User: The target is OmpR, a bacterial DNA-binding dual transcriptional regulator, and the binder is a nanobody. Residues are numbered sequentially along each chain.
Target sequence: MSNPAALAEGEKILVVDDDARLRRLLERFLDEQGYRVRAVENTEQMDRLLSRELFQLVVLDLMLPGEDGLTACRRLREQNNQVPIIMLTAKGDEGSRIQGLELGADDYLAKPFNPRELLARIKAVLRRQAPLVPGAPAGADEVVTFGDYQLFLATRELKKGDEVHMLTTGEFAVLKALVQHAREPLTRDKLMNLARGREWDALERSIDVQISRLRRLIEPDPSKPRYIQTVWGVGYVFVPDGNARKA
Starting nanobody sequence: QVQLVESGGGLVQAGDSLTLSCAASGRTSEIYTMGWFRQHPGKEREFVASIDLLAGLEYYADSVKGRFTISRDDVKNMVYLQMNSLKPEDTAVYYCAASKGFFGLDEAEDYDYWGQGTQVTVSS

Predicted starting complex, target first:
């Protein structure tokens, strides 16, 4: 049996927020993007995890009961902990944003926020921490074409003409599984296993959501899909030329 | 862009139930929250309910909690508002709204896209 941890070897993110609903949303969202996520409710729990595990980034709420996020950020930096920090701030709290950056936070984001904006800020902060890769990878790009689209497997880009769409990790994983099994009807369970590379213990609805999102991106009419078709009683099938095949 | 079309409004009597529907079309892949607002005559739009499209967490204004239920159908890109035990005070134009954000979206400024509205009238 292959090692699921090796297949899910994504960057590890710690979320610190006292609101359980937001922790659940961020866990779901960031996990779908390929990150490993731990979420805790206060800075005491944050400190315990930071002492035991390596994290590539912390998403830290400013408004925490007990030790607030500004105090925690300052304390971590005084202890020479350089873990990247993105602060989550309250709506209209410009003073705290400035203080957070002065105390050593790497970025900030006001609530409520666009999840794709958080993702972009995470990627930007992590890019600053990674060494530059000399030159472009030589001739290794795998490209899958269908209709007017080109899916670049190495860079996770979907192109239509000059228009480039960066896929979420969830969207990419599902589309990749589908295109690699073209004209093979895949059950939701098999799609989930192929796309996530791990056992699922919770969320079959995630596949249907990803399919709906993919259809909105690539189908000329998502209500009449050509490329990602439903096979009644089975699941989904990718049809590269946009024509259904008789069973 | 995202287009939102409400349906299901109408005239009902106090105590009745009514289901509103909102169909979303266009570039809906960037939408993470859908919600309902209502506007009473001469008043500003007020929050009614919202649902996030990732985890399905539901949020309700206090005035409708226990009577209204929001739900979704992600395959059809539909969101519904089931309104039970309707009162004359529920009379308003109901608007579907969608947002690129999530969590705590209870103000009109938090929403990026709006439908044209559907009238709900509750008579005594």
């Amino acid at each position: 049996m292959s090692n699921p941890a090796a297949l899910a070897e994504g960057e590890k993110i710690l979320v610190v927020d006292d609101d359980a609903r937001l922790r659940r949303l961020l866990e779901r969202f960031l996990d779908e993007q390929g990150y490993r996520v731990r979420a805790v409710e206060n800075t005491e729990q944050m400190d315990r995890l930071l002492s035991r595990e390596l994290f590539q980034l912390v998403v830290l709420d400013l408004m925490l009961p007990g030790e607030d996020g500004l105090t925690a950020c300052r304390r971590l930096r005084e202890q020479n902990n350089q873990v990247p920090i993105i602060m989550l701030t309250a709506k209209g709290d410009e003073g705290s944003r400035i203080q957070g950056l002065e105390l050593g936070a790497d970025d900030y984001l006001a609530k409520p926020f666009n999840p794709r904006e958080l993702l972009a800020r995470i990627k930007a902060v992590l890019r600053r921490q990674a060494p530059l890769v000399p030159g472009a990878p030589a001739g290794a790009d795998e490209v899958v074409t269908f209709g007017d689209y080109q899916l670049f497997l190495a860079t996770r880009e979907l192109k239509k003409g000059d228009e480039v769409h960066m896929l979420t990790t969830g969207e990419f994983a599902v589309l990749k599984a589908l295109v690699q099994h073209a004209r093979e009807p895949l059950t939701r369970d098999k799609l989930m296993n192929l796309a996530r590379g791990r056992e699922w213990d919770a969320l079959e609805r995630s596949i249907d959501v990803q399919i709906s999102r993919l259809r909105r991106l690539i189908e000329p009419d998502p209500s009449k899909p050509r490329y990602i078709q439903t096979v009644w009683g089975v699941g989904y099938v990718f049809v590269p030329d946009g024509n259904a095949r008789k069973a | 862009q995202v287009q939102l079309v409400e349906s299901g409004g109408g005239l009902v009597q106090a105590g009745d139930s009514l289901t509103l529907s909102c169909a979303a079309s266009g570039r809906t892949s960037e939408i993470y929250t859908m919600g309902w607002f209502r506007q009473h005559p001469g008043k500003e739009r007020e929050f009614v309910a919202s649902i996030d499209l990732l985890a399905g967490l539901e949020y309700y204004a206090d005035s409708v909690k226990g009577r209204f239920t929001i739900s979704r159908d992600d395959v059809k890109n539909m969101v519904y508002l089931q309104m039970n035990s309707l009162k004359p005070e529920d009379t308003a134009v109901y608007y579907c709204a969608a947002s690129k954000g999530f969590f705590g979206l209870d103000e009109a400024e938090d929403y990026d896209y709006w439908g044209q509205g559907t009238q709900v009238t509750v008579s005594s």

Advisor: Every structure here is a model, and every effect on binding is a computed estimate, taken from how a structure prediction model scored the interface; nothing is measured.

User: Take the first variant: tryptophan in place of Leu54 in CDR2, and aspartate in place of Glu109 in CDR3. How does it do?

Advisor: It is predicted to bind worse than the starting design, which stays the current lead. In the lead, the binder's Leu54 lies against the target's Arg28 and Phe29, and its backbone hydrogen-bonds to Arg28. Glu109 only grazes the target's Lys91. The variant's pose is too uncertain to read new contacts from. Tryptophan's bulk may fit poorly at 54, but the two mutations are not separated.

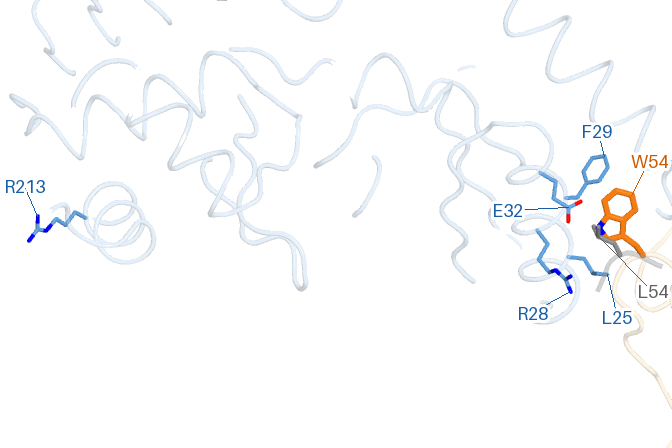
The mutation of Leu54 to tryptophan, old side chain gray and new one orange, beside the target's Leu25, Arg28, Phe29 and Glu32 in blue. The close-ups each come from a single predicted structure, whose polar contacts are dashed; a bond that most other predictions lack is treated as absent in the text.

User: Now phenylalanine in place of Leu54, together with tyrosine in place of Phe102 in CDR3. What does that do?

Advisor: This variant is inferior by the score, so the starting design is still the current lead. Phe102 is the binder's most buried-looking contact: it sits among the target's Leu22, Leu25, Leu26, Phe113 and Pro115, and its backbone pairs with that of Phe113. Tyrosine adds a polar hydroxyl, which may suit such greasy surroundings less well. That is only an inference, since the new pose is uncertain and position 54 changed too.

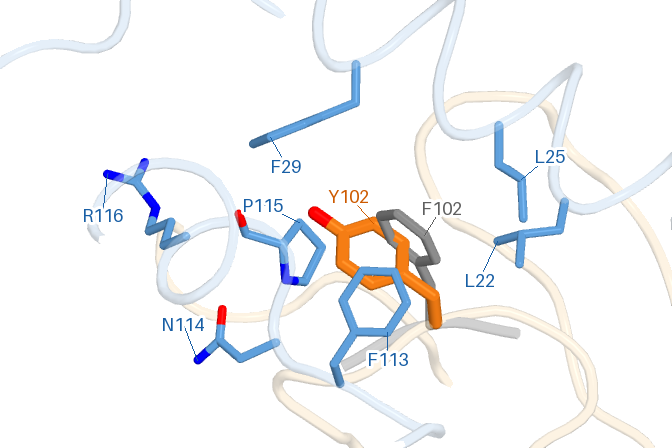
The mutation of Phe102 to tyrosine, laid onto the earlier design's pose, near the target's Leu22, Leu25, Phe113 and Pro115.

User: What about phenylalanine in place of Leu57 in CDR2, with tryptophan in place of Phe103 in CDR3?

Advisor: The pair is computed to be highly favorable, a large gain, and this variant becomes the current lead. Leu57 touched the target's Arg21 and Leu25; Phe57 touches those and Arg24. Phe103 met Asp19 and Leu22, whereas Trp103 also reaches Leu25 and Lys111 and hydrogen-bonds to Asp19. Larger aromatic side chains probably cover more of this helix surface, though the gain can't be divided between the two. One contact goes the other way: the backbone hydrogen bond between Phe102 and Phe113 is lost.

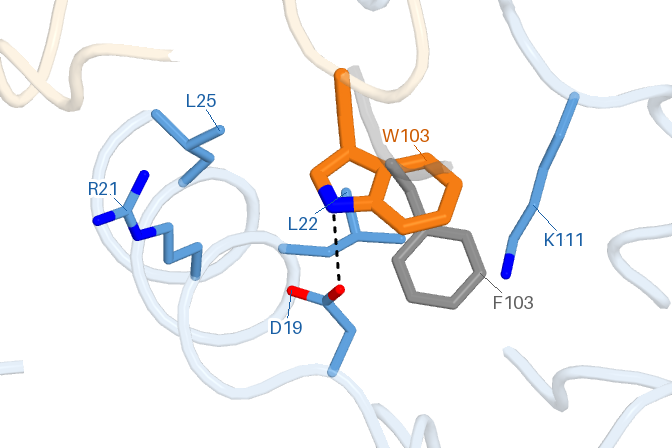
The mutation of Phe103 to tryptophan, near the target's Asp19, Leu22, Leu25 and Lys111.

User: On that lead, try tyrosine in place of Glu30 in CDR1 and alanine in place of Gly101 in CDR3.

Advisor: Together these mutations are predicted to be beneficial, and the variant is the new current lead. Glu30 made only marginal contact with the target's Arg116, while Tyr30 rests firmly against it. Ala101 now sits on Phe113, where Gly101 had just brushed the loop. An aromatic ring can pair well with arginine's positive charge, and alanine adds a small nonpolar surface; either could contribute. The Phe102 backbone hydrogen bond to Phe113 returns, while a few contacts elsewhere in CDR3 disappear.

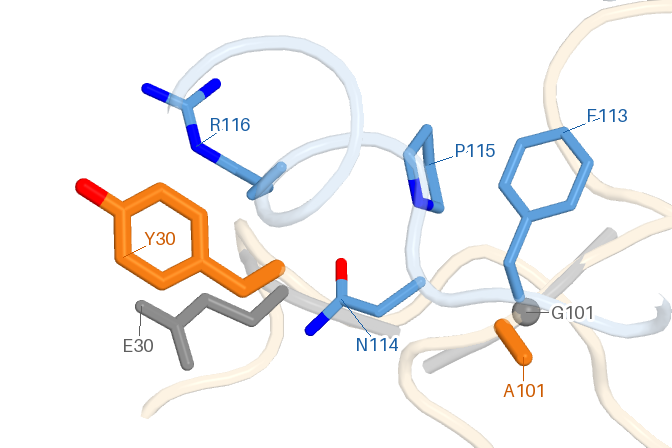
The mutations of Gly101 to alanine and Glu30 to tyrosine, near the target's Phe113, Asn114, Pro115 and Arg116.

User: Two CDR2 mutations next: glutamate in place of Asp52, and leucine in place of Phe57.

Advisor: This one is predicted to bind much worse, and the current lead stands. Glu52 still touches the target's Leu25, as Asp52 did. Leu57 keeps Arg21 and Leu25 but gives up Arg24. The smaller side chain at 57 may explain part of the loss, yet one missing contact seems little for so large a drop, and the longer acid at 52 could matter too.

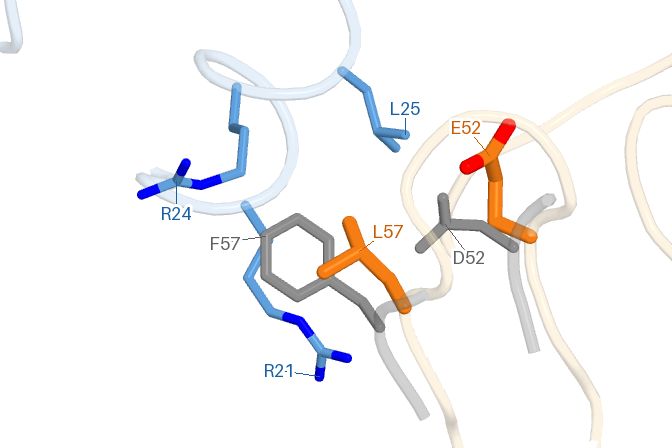
The mutations of Phe57 to leucine and Asp52 to glutamate, near the target's Arg21, Arg24 and Leu25.

User: And glycine in place of Glu58 with leucine in place of Tyr59, both in CDR2?

Advisor: By the score, this variant is far inferior, so the lead is unchanged. Both residues serve the target's Arg21: Glu58 through a backbone hydrogen bond, Tyr59 by resting its ring on the arginine. Gly58 barely meets Arg21, and Leu59 has no lasting contact with the target. Glycine's flexibility may loosen the strand here, and leucine lacks the ring; the data can't say which matters more.

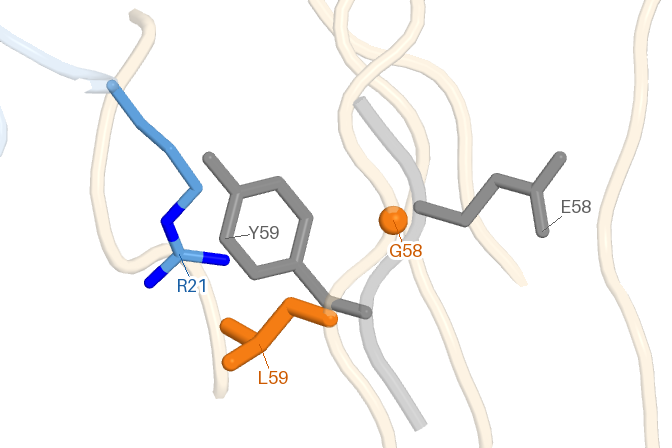
The mutations of Glu58 to glycine and Tyr59 to leucine, near the target's Arg21.

User: Consider histidine in place of Tyr32 in CDR1, plus serine in place of Asp52.

Advisor: The combination is computed to be strongly unfavorable and is not carried forward. In the lead, Tyr32 lies across the target's Phe29, Pro115 and Arg116, and Asp52 touches Leu25. The model gives no trustworthy placement for the variant, so its contacts can't be compared. Histidine is smaller and more polar than tyrosine, which may weaken the hold on that patch, but the serine is an equally open suspect.

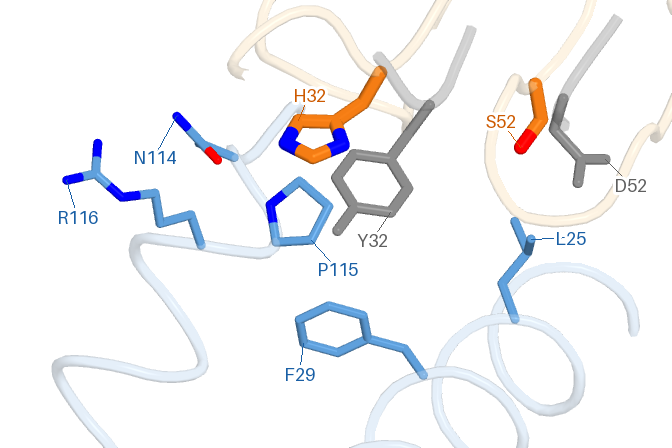
The mutations of Tyr32 to histidine and Asp52 to serine, near the target's Leu25, Phe29, Pro115 and Arg116.

User: Here is a single mutation: leucine in place of Ala55 in CDR2.

Advisor: It is predicted to bind better, and it becomes the current lead. Ala55 only skims the target's Arg24, Leu25 and Arg28; Leu55 presses against all three. The likely reason is simple: a larger nonpolar side chain fills space that alanine left open. Because nothing else changed, the benefit belongs to this mutation. It comes even though the Phe102 backbone hydrogen bond to Phe113 drops out again.

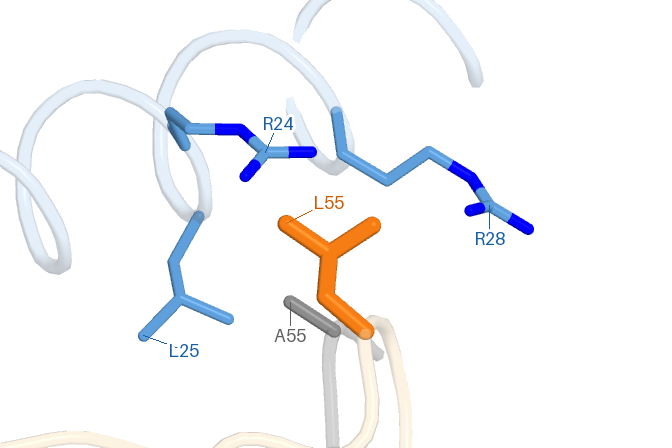
The mutation of Ala55 to leucine, near the target's Arg24, Leu25 and Arg28.

User: With Leu55 in place, does tryptophan in place of Leu54 work, alongside tyrosine in place of Asp110 in CDR3?

Advisor: The variant is computed to be unfavorable, and the lead holds. This time the pose is readable: Trp54 keeps Leu25, Arg28 and Phe29 of the target and adds Glu32. Tyr110 still touches Lys91 and Pro112, but the salt bridge from Asp110 to Lys91 is gone. Losing that negative charge opposite a lysine is a plausible cost, though the mutation at 54 may share the blame. Extra contact alone evidently doesn't guarantee a better score.

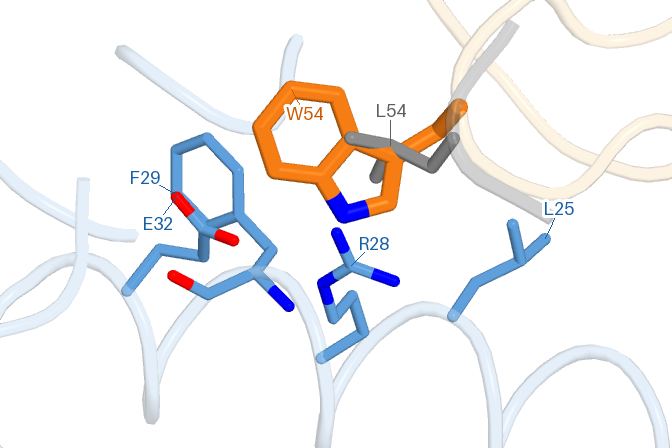
The mutation of Leu54 to tryptophan in the newer lead, near the target's Leu25, Arg28, Phe29 and Glu32.

User: Back to the Arg21 contacts: leucine in place of Glu58 and histidine in place of Tyr59.

Advisor: That pair is predicted to be deleterious, so the current lead remains. Leu58 keeps the backbone hydrogen bond to the target's Arg21, but His59 loses the steady contact Tyr59 had. The loss of the larger tyrosine ring may therefore be the main problem, although the side chain at 58 changed as well. Trp103 also shifts, touching Arg21 while leaving Asp19 and Lys111.

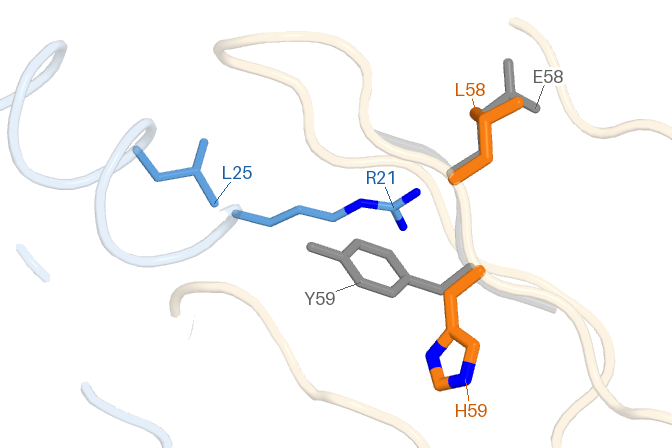
The mutations of Glu58 to leucine and Tyr59 to histidine, near the target's Arg21 and Leu25.

User: What if leucine replaces both Phe57 and Phe102?

Advisor: The double mutant is inferior by the score and is set aside. Leu57 again loses the target's Arg24. Leu102 keeps Phe113 and Pro115 but gives up Leu22, Leu25, Leu26 and Phe29, even as the backbone hydrogen bond to Phe113 comes back. Leucine is nonpolar but smaller than phenylalanine, so reduced coverage is the likely issue. Which position costs more is unresolved.

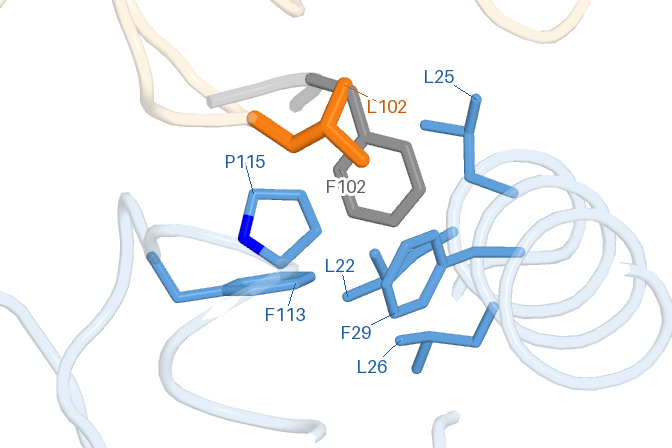
The mutation of Phe102 to leucine, near the target's Leu22, Leu25, Leu26, Phe29, Phe113 and Pro115.

User: Now aspartate in place of Glu58, on its own.

Advisor: It is predicted to be neutral, and the lead is kept. Asp58 retains the backbone hydrogen bond to the target's Arg21, and its side chain adds a salt bridge to the same residue. One might expect that to help; the contacts don't explain why the score stays flat.

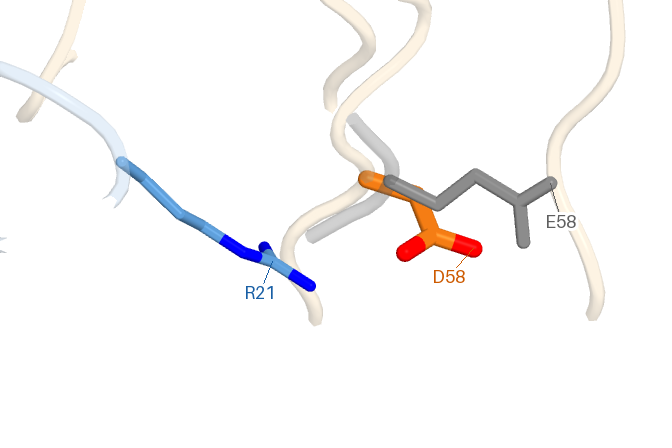
The mutation of Glu58 to aspartate, near the target's Arg21.

User: And serine in place of Phe57, also alone?

Advisor: This mutation is predicted to bind worse, leaving the lead in place. Phe57 covers the target's Arg21, Arg24 and Leu25; Ser57 makes no lasting contact, and the neighboring backbone hydrogen bond from Glu58 to Arg21 vanishes too. Serine is small and polar, so it probably can't replace the lost aromatic surface. Here the loss traces to position 57 alone.

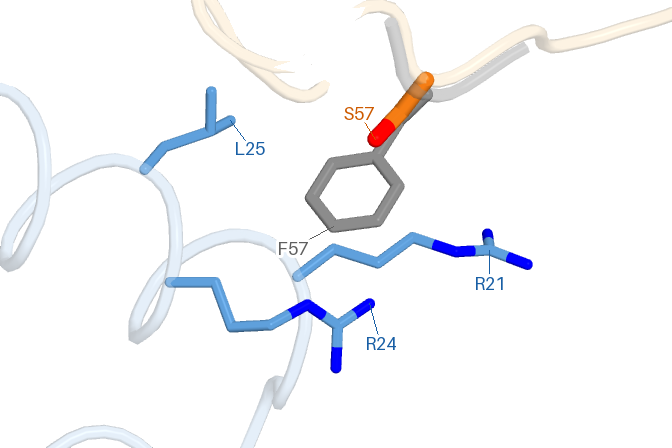
The mutation of Phe57 to serine, near the target's Arg21, Arg24 and Leu25.

User: Then tyrosine in place of Phe57, with lysine in place of Glu58?

Advisor: The score barely moves: the pair is computed to make no real difference, and the lead is retained. Tyr57 touches the same target residues as Phe57, Arg21, Arg24 and Leu25, and Lys58 keeps the backbone hydrogen bond to Arg21. Retaining an aromatic ring at 57 probably preserves that contact, though small opposing effects could be hidden in the pair.

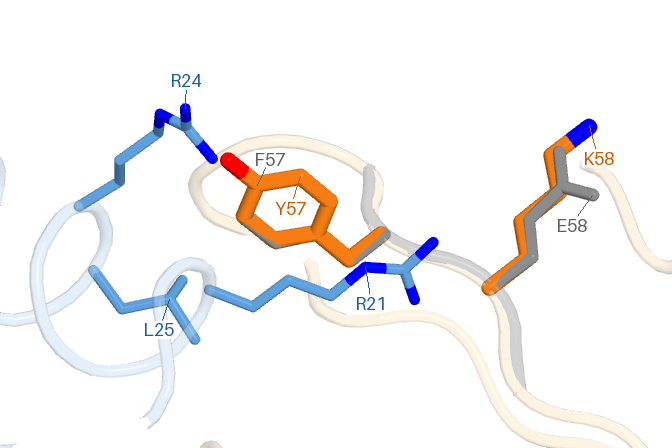
The mutations of Phe57 to tyrosine and Glu58 to lysine, with the old binder laid onto the new pose, near the target's Arg21, Arg24 and Leu25.

User: Which design is the overall best?

Advisor: It is the lead that gained Leu55. Relative to the start it carries Tyr30, Leu55, Phe57, Ala101 and Trp103, and it is predicted to bind far better.
Best nanobody sequence: QVQLVESGGGLVQAGDSLTLSCAASGRTSYIYTMGWFRQHPGKEREFVASIDLLLGFEYYADSVKGRFTISRDDVKNMVYLQMNSLKPEDTAVYYCAASKAFWGLDEAEDYDYWGQGTQVTVSS

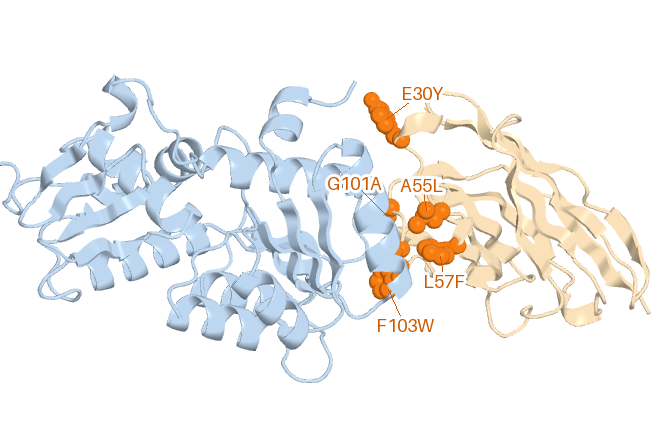
The whole complex, target pale blue and binder pale orange, with the side chains that differ from the start as orange spheres.

User: So what does this target want from a binder?

Advisor: The predictions favor broad nonpolar and aromatic cover over the helix residues Leu22, Leu25 and Phe29 and the nearby Phe113 and Pro115, with charge matched at the edges.

In CDR2, position 57 wants an aromatic ring: serine alone is worse, and leucine does poorly in both pairs that include it. Position 55 wants a nonpolar side chain larger than alanine. Leucine at 54 looks best left alone, since every variant with a bulkier aromatic there scores worse, though always with a second mutation. Keep Tyr59 against Arg21. Position 58 tolerates aspartate, and apparently lysine, as long as its backbone bond survives. Asp52 is best kept, with the caution that it was only changed in pairs.

In CDR3, phenylalanine at 102 and tryptophan at 103 appear to anchor the interface, and Ala101 may help. Acids at 107, 109 and 110 face Lys91, so avoid giving up that negative charge without good reason. In CDR1, tyrosines at 30 and 32 suit the patch around Arg116.

Above all, avoid small or polar replacements where a large side chain covers the helix, and don't assume that one more contact means a better binder.